# Reading a minibinder's interface with PhoP, edit by edit

The surface covered by this binder is a stretch of helix and several neighbouring loops on PhoP, a two-component response regulator from Pseudomonadota. It mixes nonpolar side chains with charged ones.

The target sequence is: MDPCLNIVVVEDHEALRIITVEALQSRGHRVIGVESAECLQETLGNQPLDLVVVDVNLPGEDGVSLARRLKQSHPDLGVIVVSVRDRLDDKLGAYECGADLYLTKPVSVEELCAAAAALGKRLQRVSHPPRRGFSLDLQQMRLRGPAGETPLTAQEATVLAALVRAPGHRLETWQFLEQLGWVDTTGKMALEVPMSRLRRKFTLVGAAANPLIAIRKHGYQLGCDVVID

The starting design, a minibinder of 79 residues, is: SNDDDKEQRRKRRKRLTLKYKALVYQLEITGKWLARWLRERDEEGINVEKEIRILQGIIGNMIAKIKIVIKKLEIIAAQ

Predicted structure:
Amino acid sequence: MDPCLNIVVVEDHEALRIITVEALQSRGHRVIGVESAECLQETLGNQPLDLVVVDVNLPGEDGVSLARRLKQSHPDLGVIVVSVRDRLDDKLGAYECGADLYLTKPVSVEELCAAAAALGKRLQRVSHPPRRGFSLDLQQMRLRGPAGETPLTAQEATVLAALVRAPGHRLETWQFLEQLGWVDTTGKMALEVPMSRLRRKFTLVGAAANPLIAIRKHGYQLGCDVVID
Amino acid sequence: SNDDDKEQRRKRRKRLTLKYKALVYQLEITGKWLARWLRERDEEGINVEKEIRILQGIIGNMIAKIKIVIKKLEIIAAQ
């Protein structure tokens, strides 16, 4: 089970930045993309941050210099440097500057997400709000909240986990079908039952507001804070 | 309905276009490094045969991924 991290992706290429952010968000992280080291500096002062993914090939300050500066000023911040394939000597220099991990472009979605998860386990998990929300325990198949806990079926847990991991905690109906491998012709009907059951279970464990917001026949969005344990 | 289907196709086309642009950008970067290693081998005699083989394999896989995305985009455009 992967920890939920606050991540900033520093990448100047728009399409690559968007794809990278979406990949990390799909694993349940809170992710912001910025195009420059300067934009990153503003973010560092305004919100909690666990991990930065830095492209070496930034305009202006290169990512190795940025990584060194970040580790000096924020020693607990995790830093992943992403660079083109270089000789071993160049790679060792990047590690000496303080990067926690060094990845070589092109980086697959799976590789980046695994690196973030591995580094997140070494960093203490940082909860943004006090733990006053809900948690999904995938090993025990339980939903926990302020008023108690309740078991989930495999279908309910799978559907909820998909929402927690989704960018913005929002998925359209077709995304559910694609991710879950459900039959396309009955997929919309297939979601209504587990969503109805999940709403009732959220109420049982303490939800005061609509925990699962239906989006105009197109999907669902979480209306409350849920973390995967 | 028909409006819902049109919107789903538009969003899918947009996502595939972003994936295409990201893959092409990464292919361009990888191609520049392959060209650099070929020059260093051929002109400077530096031993980078391992790096060349790795990059050639990566480029092949990226081209295959790009072809798949193009095919999916063509299917959407025909609808």
């Amino acid at each position: 089970m992967d920890p939920c991290l606050n991540i900033v992706v520093v990448e100047d290429h728009e399409a690559l930045r968007i794809i990278t952010v979406e990949a990390l968000q799909s694993r349940g992280h809170r992710v912001i993309g910025v195009e420059s080291a300067e934009c990153l500096q503003e973010t560092l002062g305004n919100q909690p941050l666990d991990l930065v993914v830095v492209d070496v090939n930034l305009p202006g300050e290169d990512g190795v210099s940025l990584a060194r500066r970040l580790k000096q000023s924020h020693p607990d911040l995790g830093v992943i440097v992403v660079s083109v394939r270089d000789r071993l000597d160049d790679k060792l220099g990047a590690y000496e500057c303080g990067a926690d991990l060094y990845l070589t472009k092109p980086v697959s979605v799976e590789e980046l997400c695994a690196a973030a998860a591995a580094l997140g386990k070494r960093l203490q998990r940082v909860s943004h709000p006090p733990r006053r929300g809900f948690s999904l325990d995938l090993q025990q198949m339980r939903l926990r909240g302020p008023a108690g806990e309740t078991p989930l079926t495999a279908q309910e847990a799978t559907v909820l986990a998909a929402l927690v991991r989704a960018p913005g905690h929002r998925l359209e109906t077709w995304q559910f079908l694609e991710q879950l491998g459900w039959v396309d012709t009955t997929g919309k009907m297939a979601l209504e039952v587990p969503m109805s059951r999940l709403r009732r279970k959220f109420t049982l464990v303490g939800a005061a507001a609509n925990p699962l917001i239906a989006i105009r026949k197109h999907g669902y969005q979480l209306g409350c804070d849920v973390v995967i344990d | 309905s028909n409006d819902d289907d049109k919107e789903q196709r538009r969003k899918r086309r947009k996502r595939l276009t972003l994936k295409y642009k990201a893959l092409v950008y990464q292919l361009e970067i990888t191609g520049k490094w392959l060209a650099r290693w070929l020059r260093e081998r051929d002109e400077e005699g530096i031993n980078v045969e391992k790096e060349i083989r790795i990059l050639q394999g990566i480029i092949g896989n990226m081209i295959a991924k790009i072809k798949i995305v193009i095919k999916k985009l063509e299917i959407i455009a025909a609808q």

The binder's first helix lies across target residues His13, Ala15, Leu16 and Ile18 and continues toward the loop running from Val84 to Arg87. Its second helix meets the target's Arg85 and Pro106.

All structures and effects described here are computed from a model of the interface, not measured. Each design is made from, and compared with, the current lead, which at first is the starting design.

## A22G

Ala22, on the binder's first helix, rests against the target's Ala15 and Leu16. The prediction flags A22G as probably far looser than the current lead, and the binder no longer has a reliable placement. Glycine removes the contacting methyl group and makes a helix more flexible; either could explain the loss. Ala22 stays.

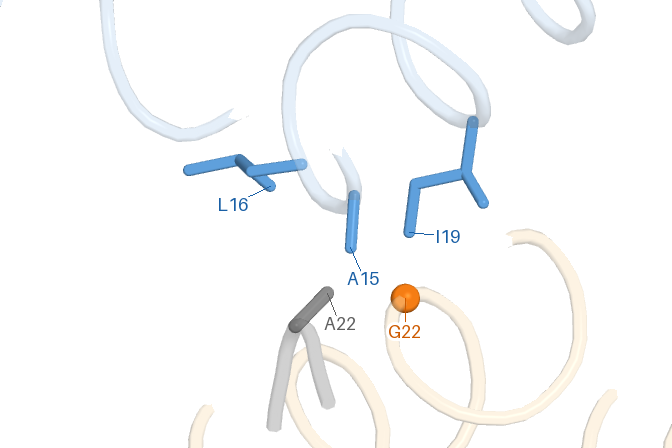
A22G beside target Ala15, Leu16 and Ile19, with the old side chain in gray, the new in orange and the target's residues in blue. In every panel, a dashed line is a polar contact in that particular model; the text goes by what most predictions agree on, which may be fewer bonds.

## K21R and I29K

Both edits are on the first helix, where Lys21 grazes the target's His13 and Ala15, and Ile29 just reaches its Val84 and Lys105. All told, this variant is predicted to bind far more weakly, with no dependable pose, and neither edit is kept. A new positive charge near target Lys105 may be unwelcome, but the two effects cannot be separated.

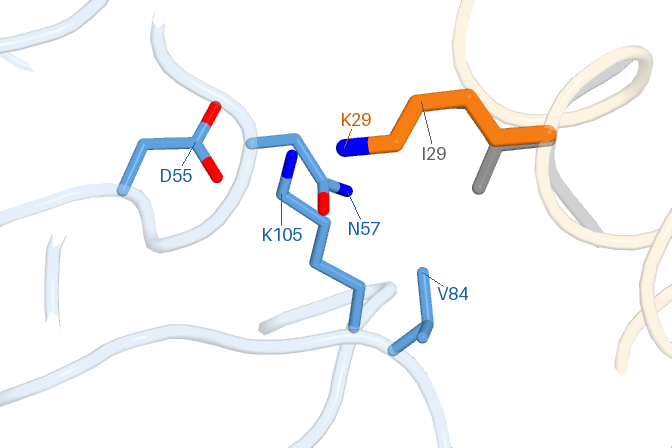
I29K laid onto the earlier pose, near target Asp55, Asn57, Val84 and Lys105.

## W37Y

Farther along the first helix, Trp37 lies against the target's Asp86 and Arg87. With W37Y in place, the target is expected to be engaged less well than by the current lead, which keeps its tryptophan. The new pose is uncertain, though tyrosine's smaller ring plausibly covers less of this loop.

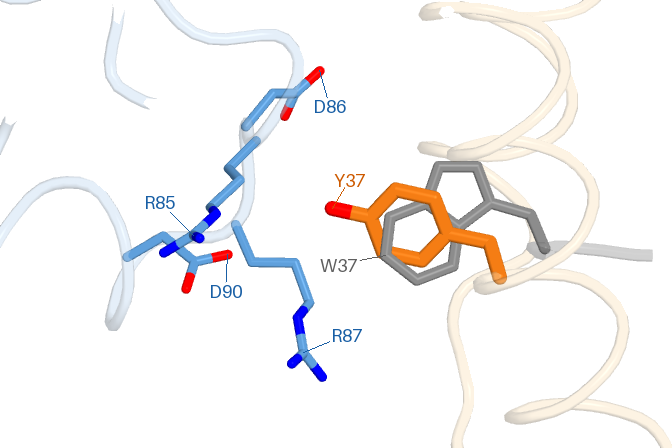
W37Y with target Arg85, Asp86, Arg87 and Asp90.

## W33Y

One turn back, the binder's Trp33 leans on target Val84. Adding W33Y should leave predicted binding about the same. Tyrosine still meets Val84, and binder Lys21 settles against target Ala15. Either aromatic ring seems sufficient here, so the same substitution can fare differently one turn apart. The current lead is unchanged.

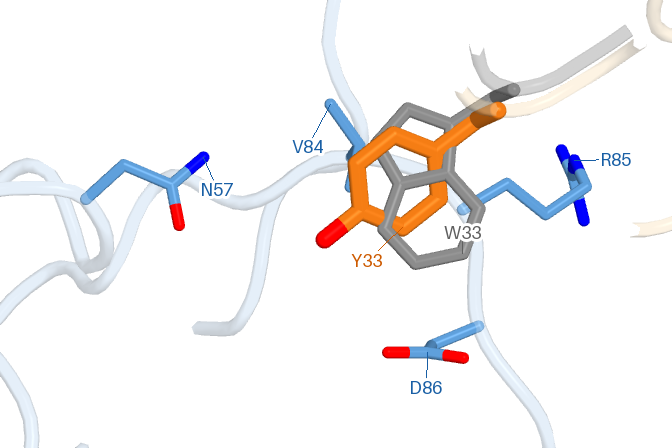
W33Y with target Asn57, Val84, Arg85 and Asp86.

## A22W

This edit puts tryptophan where the binder's alanine touches target Ala15 and Leu16. The model makes it likely a far poorer binder than the current lead, and gives it no trustworthy position. The large ring probably cannot fit where the two helices approach closely. The edit is dropped.

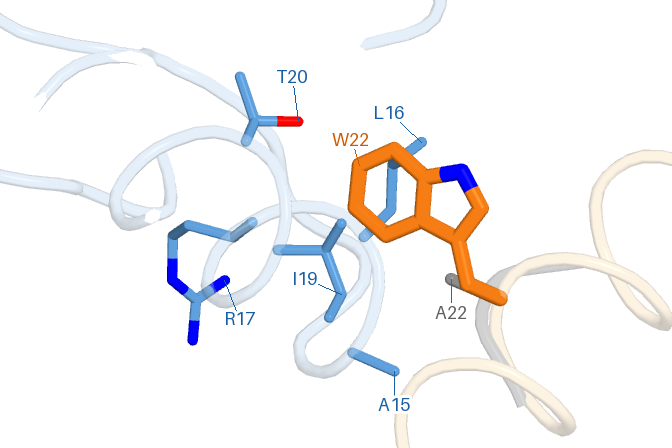
A22W overlaid on the earlier pose, among target residues including Ala15, Leu16 and Ile19.

## R15S and Y25L

On the first helix, Arg15 has no lasting contact, while Tyr25 sits against the target's His13 and Leu16. The pair is flagged as probably far looser in the model, and is set aside. No clear pose emerges. Losing the tyrosine ring is the natural suspect, although this design does not isolate it.

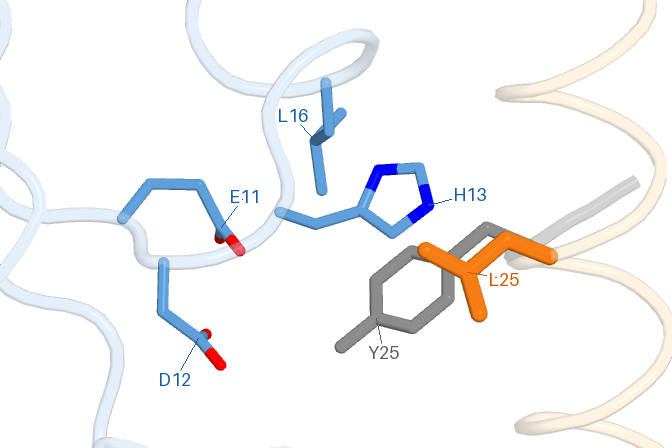
Y25L laid onto the earlier pose, beside target Glu11, Asp12, His13 and Leu16.

## K21H and Y25S

Histidine replaces binder Lys21, which brushes target His13 and Ala15, and serine replaces Tyr25, which contacts His13 and Leu16. All told, computed binding is far weaker, and the binder's position is unresolved. Serine keeps a hydroxyl but lacks tyrosine's reach and flat surface, which may matter alongside any effect of the histidine. Neither edit goes forward.

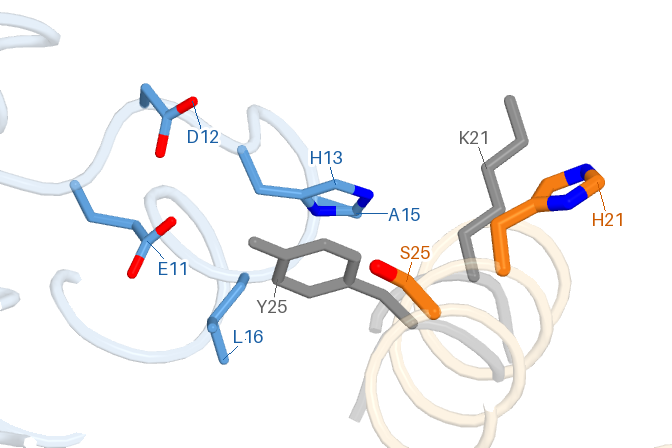
Y25S and K21H on the earlier pose, with target residues including His13, Ala15 and Leu16.

## A22L

Leucine brings a branched, nonpolar side chain to the binder's Ala22 site, facing target Ala15 and Leu16. With A22L in place, modelled engagement is far worse than for the current lead, and no pose is convincing. Alanine stays. Since glycine, tryptophan and leucine all fare badly, the site appears to want a methyl group and little more.

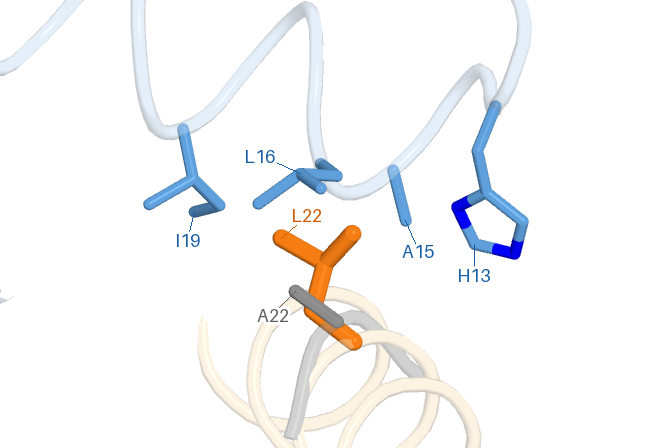
A22L overlaid on the earlier pose, next to target His13, Ala15, Leu16 and Ile19.

## Y25L and W37Q

Two aromatic binder residues change together: Tyr25, against target His13 and Leu16, and Trp37, against Asp86 and Arg87. Adding both edits is expected to make binding far weaker, so neither is retained. The new contacts cannot be read with confidence. The first helix may lose support at two separate places, in unknown proportions.

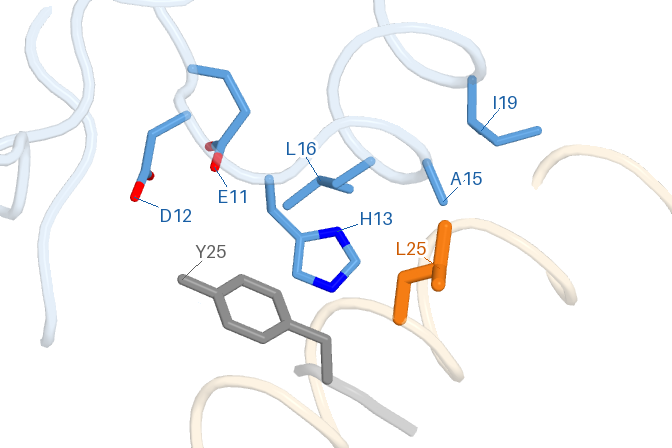
Y25L among target residues including His13, Ala15, Leu16 and Ile19.

## Y25L and I58W

Here leucine replaces binder Tyr25, beside target His13 and Leu16, while tryptophan replaces Ile58, a second-helix residue resting on target Pro106. The prediction for this pair is a far poorer binder than the current lead, without a settled pose. The added bulk may do harm of its own or simply fail to compensate for the missing tyrosine. Both edits are left behind.

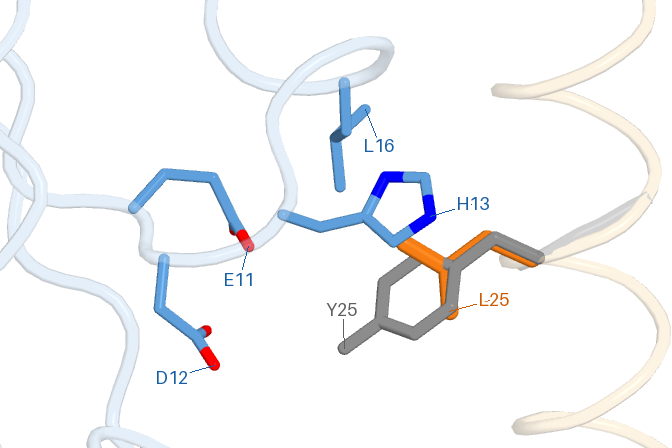
Y25L superimposed on the earlier pose, with target Glu11, Asp12, His13 and Leu16.

## Y25A

This design changes only binder Tyr25, trimming the side chain that meets target His13 and Leu16 to a methyl group. Y25A is flagged in the prediction as probably far looser, and the binder cannot be reliably placed. Tyr25 stays. Alanine suits helices well, so the loss more likely reflects missing contact than a disturbed fold. A single edit supports what the paired edits could only suggest.

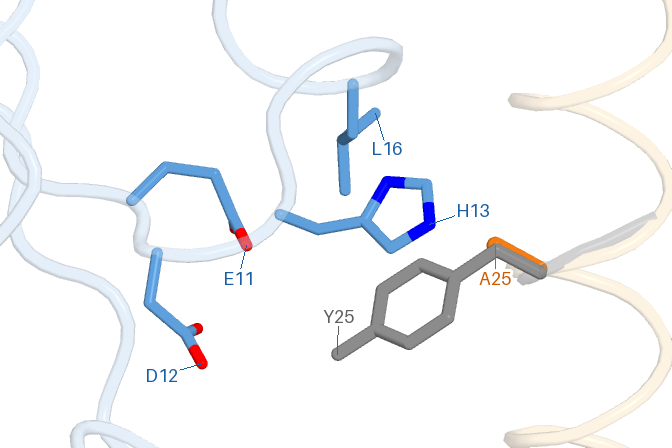
Y25A on the earlier pose, facing target Glu11, Asp12, His13 and Leu16.

## A22L and V48W

Binder Ala22 contacts target Ala15 and Leu16, while Val48, in the loop between the binder's helices, only skims target Arg87. All told, the double variant is predicted to bind far more weakly and is discarded. It has no credible pose. A22L alone already causes a large loss, so little can be learned about V48W.

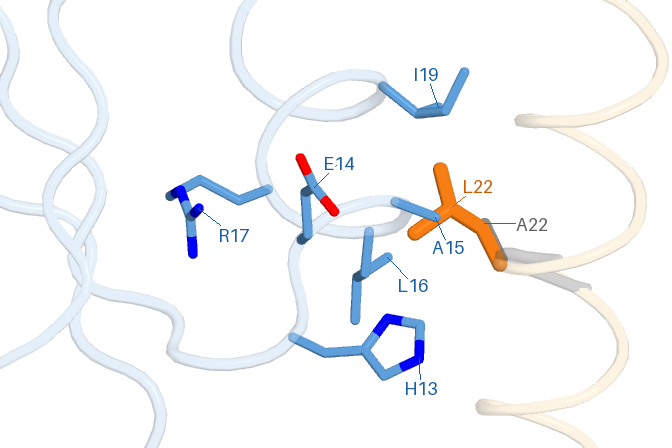
A22L laid onto the earlier pose, with target residues including Ala15, Leu16 and Ile19.

## I54R

Ile54, on the second helix, makes glancing contact with the target's Arg85. With I54R in place, the model has the target engaged about as well as by the current lead, which stands.

Arg54 lies against target Thr104 and hydrogen-bonds to its backbone. The pose shifts, however: binder Gln26 leaves target Pro106, binder Leu55 leaves Arg85, and binder Glu51 approaches the like-charged Asp86. The gains and costs may roughly cancel.

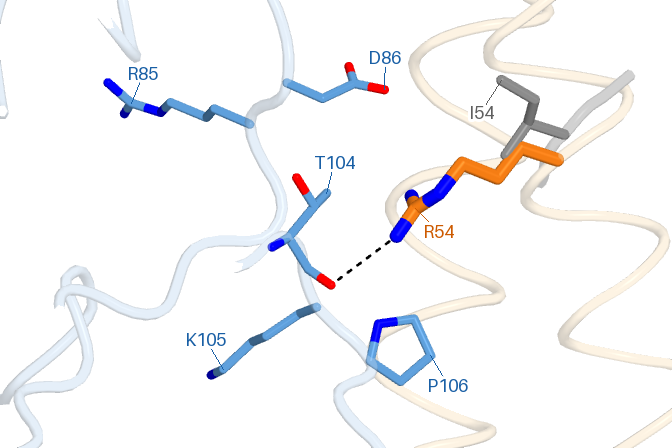
I54R with target Arg85, Asp86, Thr104, Lys105 and Pro106.

## Y25W

Tryptophan offers a larger aromatic surface where binder Tyr25 meets target His13 and Leu16. Adding Y25W should, by the prediction, make binding far weaker, and it is not adopted. The pose becomes doubtful. With both smaller and larger replacements faring poorly, the site seems to need tyrosine's particular shape, and perhaps its hydroxyl.

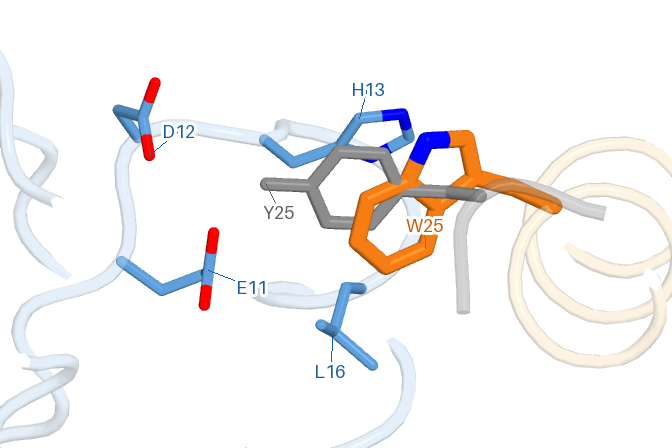
Y25W overlaid on the earlier pose, near target Glu11, Asp12, His13 and Leu16.

## R15F and I58K

Arg15, on the first helix, has no consistent partner, and Ile58, on the second, rests on target Pro106. With both edits, the design is predicted to be a far better binder, and it becomes the current lead.

The pose shifts, and Phe15 nestles among the target's Ile19, Glu22, Trp174 and Glu178, bridging regions far apart in sequence. Lys58 maintains contact with Pro106 and hydrogen-bonds to the target backbone at Thr104 and Pro106. Binder Gln8 gains hydrogen bonds to target Glu172 and the backbone of Thr173 and Trp174, while binder Leu55 loses Arg85.

The phenyl ring probably fills a partly nonpolar recess, while lysine offers both a carbon chain for proline and an amino group for backbone carbonyls. Neither edit is tested alone, so the credit belongs to the pair.

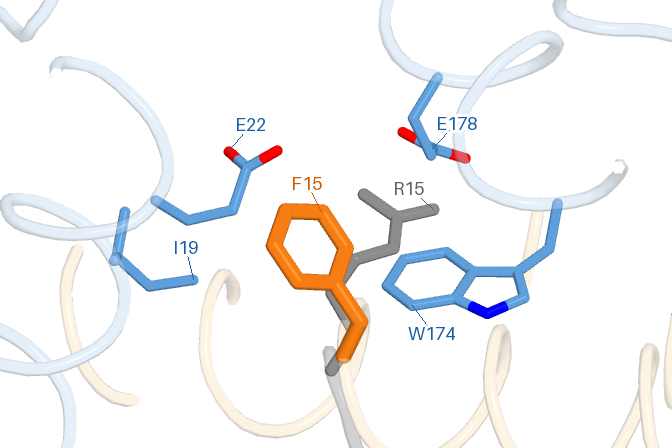
R15F with target Ile19, Glu22, Trp174 and Glu178.

## F15W

This edit enlarges the binder ring that sits among target Ile19, Glu22, Trp174 and Glu178. The model flags F15W as probably looser than the current lead, so Phe15 stays. Tryptophan keeps those contacts except Glu22. Binder Leu18 also loses target Ile19, although binder Ile29 gains Val84. The wider ring may keep the neighbouring part of the helix from seating as closely.

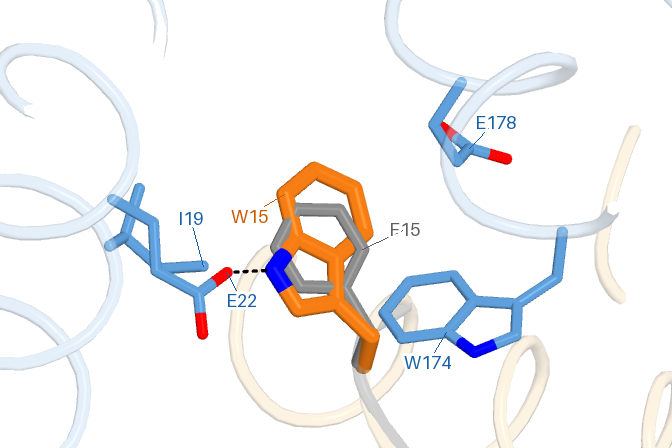
F15W with target Ile19, Glu22, Trp174 and Glu178.

## E51R

This edit reverses the charge of Glu51, a second-helix residue with no stable target contact. All told, the E51R variant is expected to bind about as strongly as the current lead, and is not carried forward. Arg51 only brushes target Asp86. Opposite charges probably contribute little when they meet so loosely.

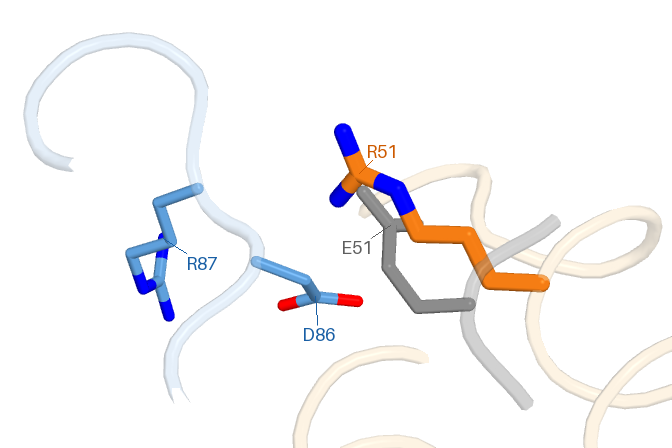
E51R near target Asp86 and Arg87.

## T30G

Thr30, on the first helix, presses against target Pro106, and glycine removes its side chain. With T30G in place, the target is predicted to be engaged better, and this design becomes the current lead.

Gly30 hardly reaches Pro106, but other binder residues gain contacts: Ile29 with target Lys105, Leu55 with Pro106, and Trp33 through a hydrogen bond to the backbone of Val84. Binder Trp37 loses target Arg87, and Lys58 loses its bond to Thr104. Removing the branched threonine may let the surrounding surfaces fit more closely, outweighing glycine's usual cost to a helix.

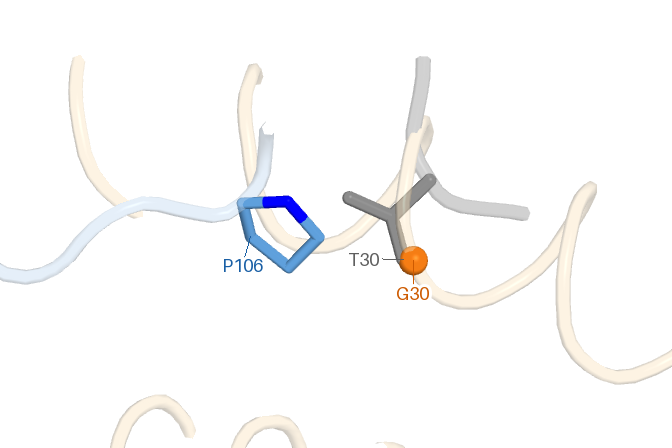
T30G beside target Pro106.

## What PhoP wants from a binder

The best design of the series carries R15F, T30G and I58K. Its interface is modelled with confidence, and its predicted binding is far better than that of the starting design.

Its sequence is: SNDDDKEQRRKRRKFLTLKYKALVYQLEIGGKWLARWLRERDEEGINVEKEIRILQGKIGNMIAKIKIVIKKLEIIAAQ

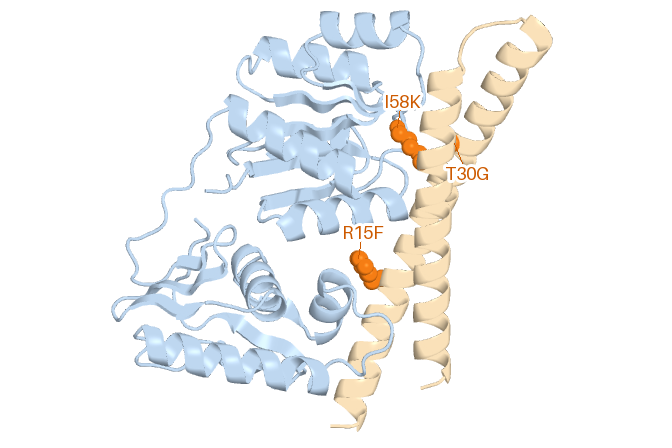
The whole final complex, with the target pale blue, the binder pale orange and the side chains that differ from the start as orange spheres.

The predictions favor a close fit around the target's His13, Ala15 and Leu16, supplied by alanine at binder position 22 and tyrosine at 25. Every design that shrinks or enlarges either one fares far worse. Along the target's Val84 to Arg87 loop, binder position 33 accepts tryptophan or tyrosine, while 37 does better with tryptophan, at least in the starting design.

They also favor phenylalanine at binder position 15, between target Ile19 and Trp174, together with lysine at 58, reaching the backbone at target Pro106. In the final model, polar contacts extend this interface: binder Gln8 hydrogen-bonds to target Glu172, and salt bridges join binder Lys11 to Glu172, Arg12 and Lys72 to Glu178, and Lys65 to Glu110. No edit tests those binder residues directly. At binder position 30, facing Pro106, glycine is preferred to threonine.

The predictions argue against enlarging Phe15 to tryptophan, and show no clear benefit from arginine at binder position 51 or 54. Overall, they favor side chains sized to each site, with nonpolar contacts along the target's helix and hydrogen-bond donors within reach of its loop backbones.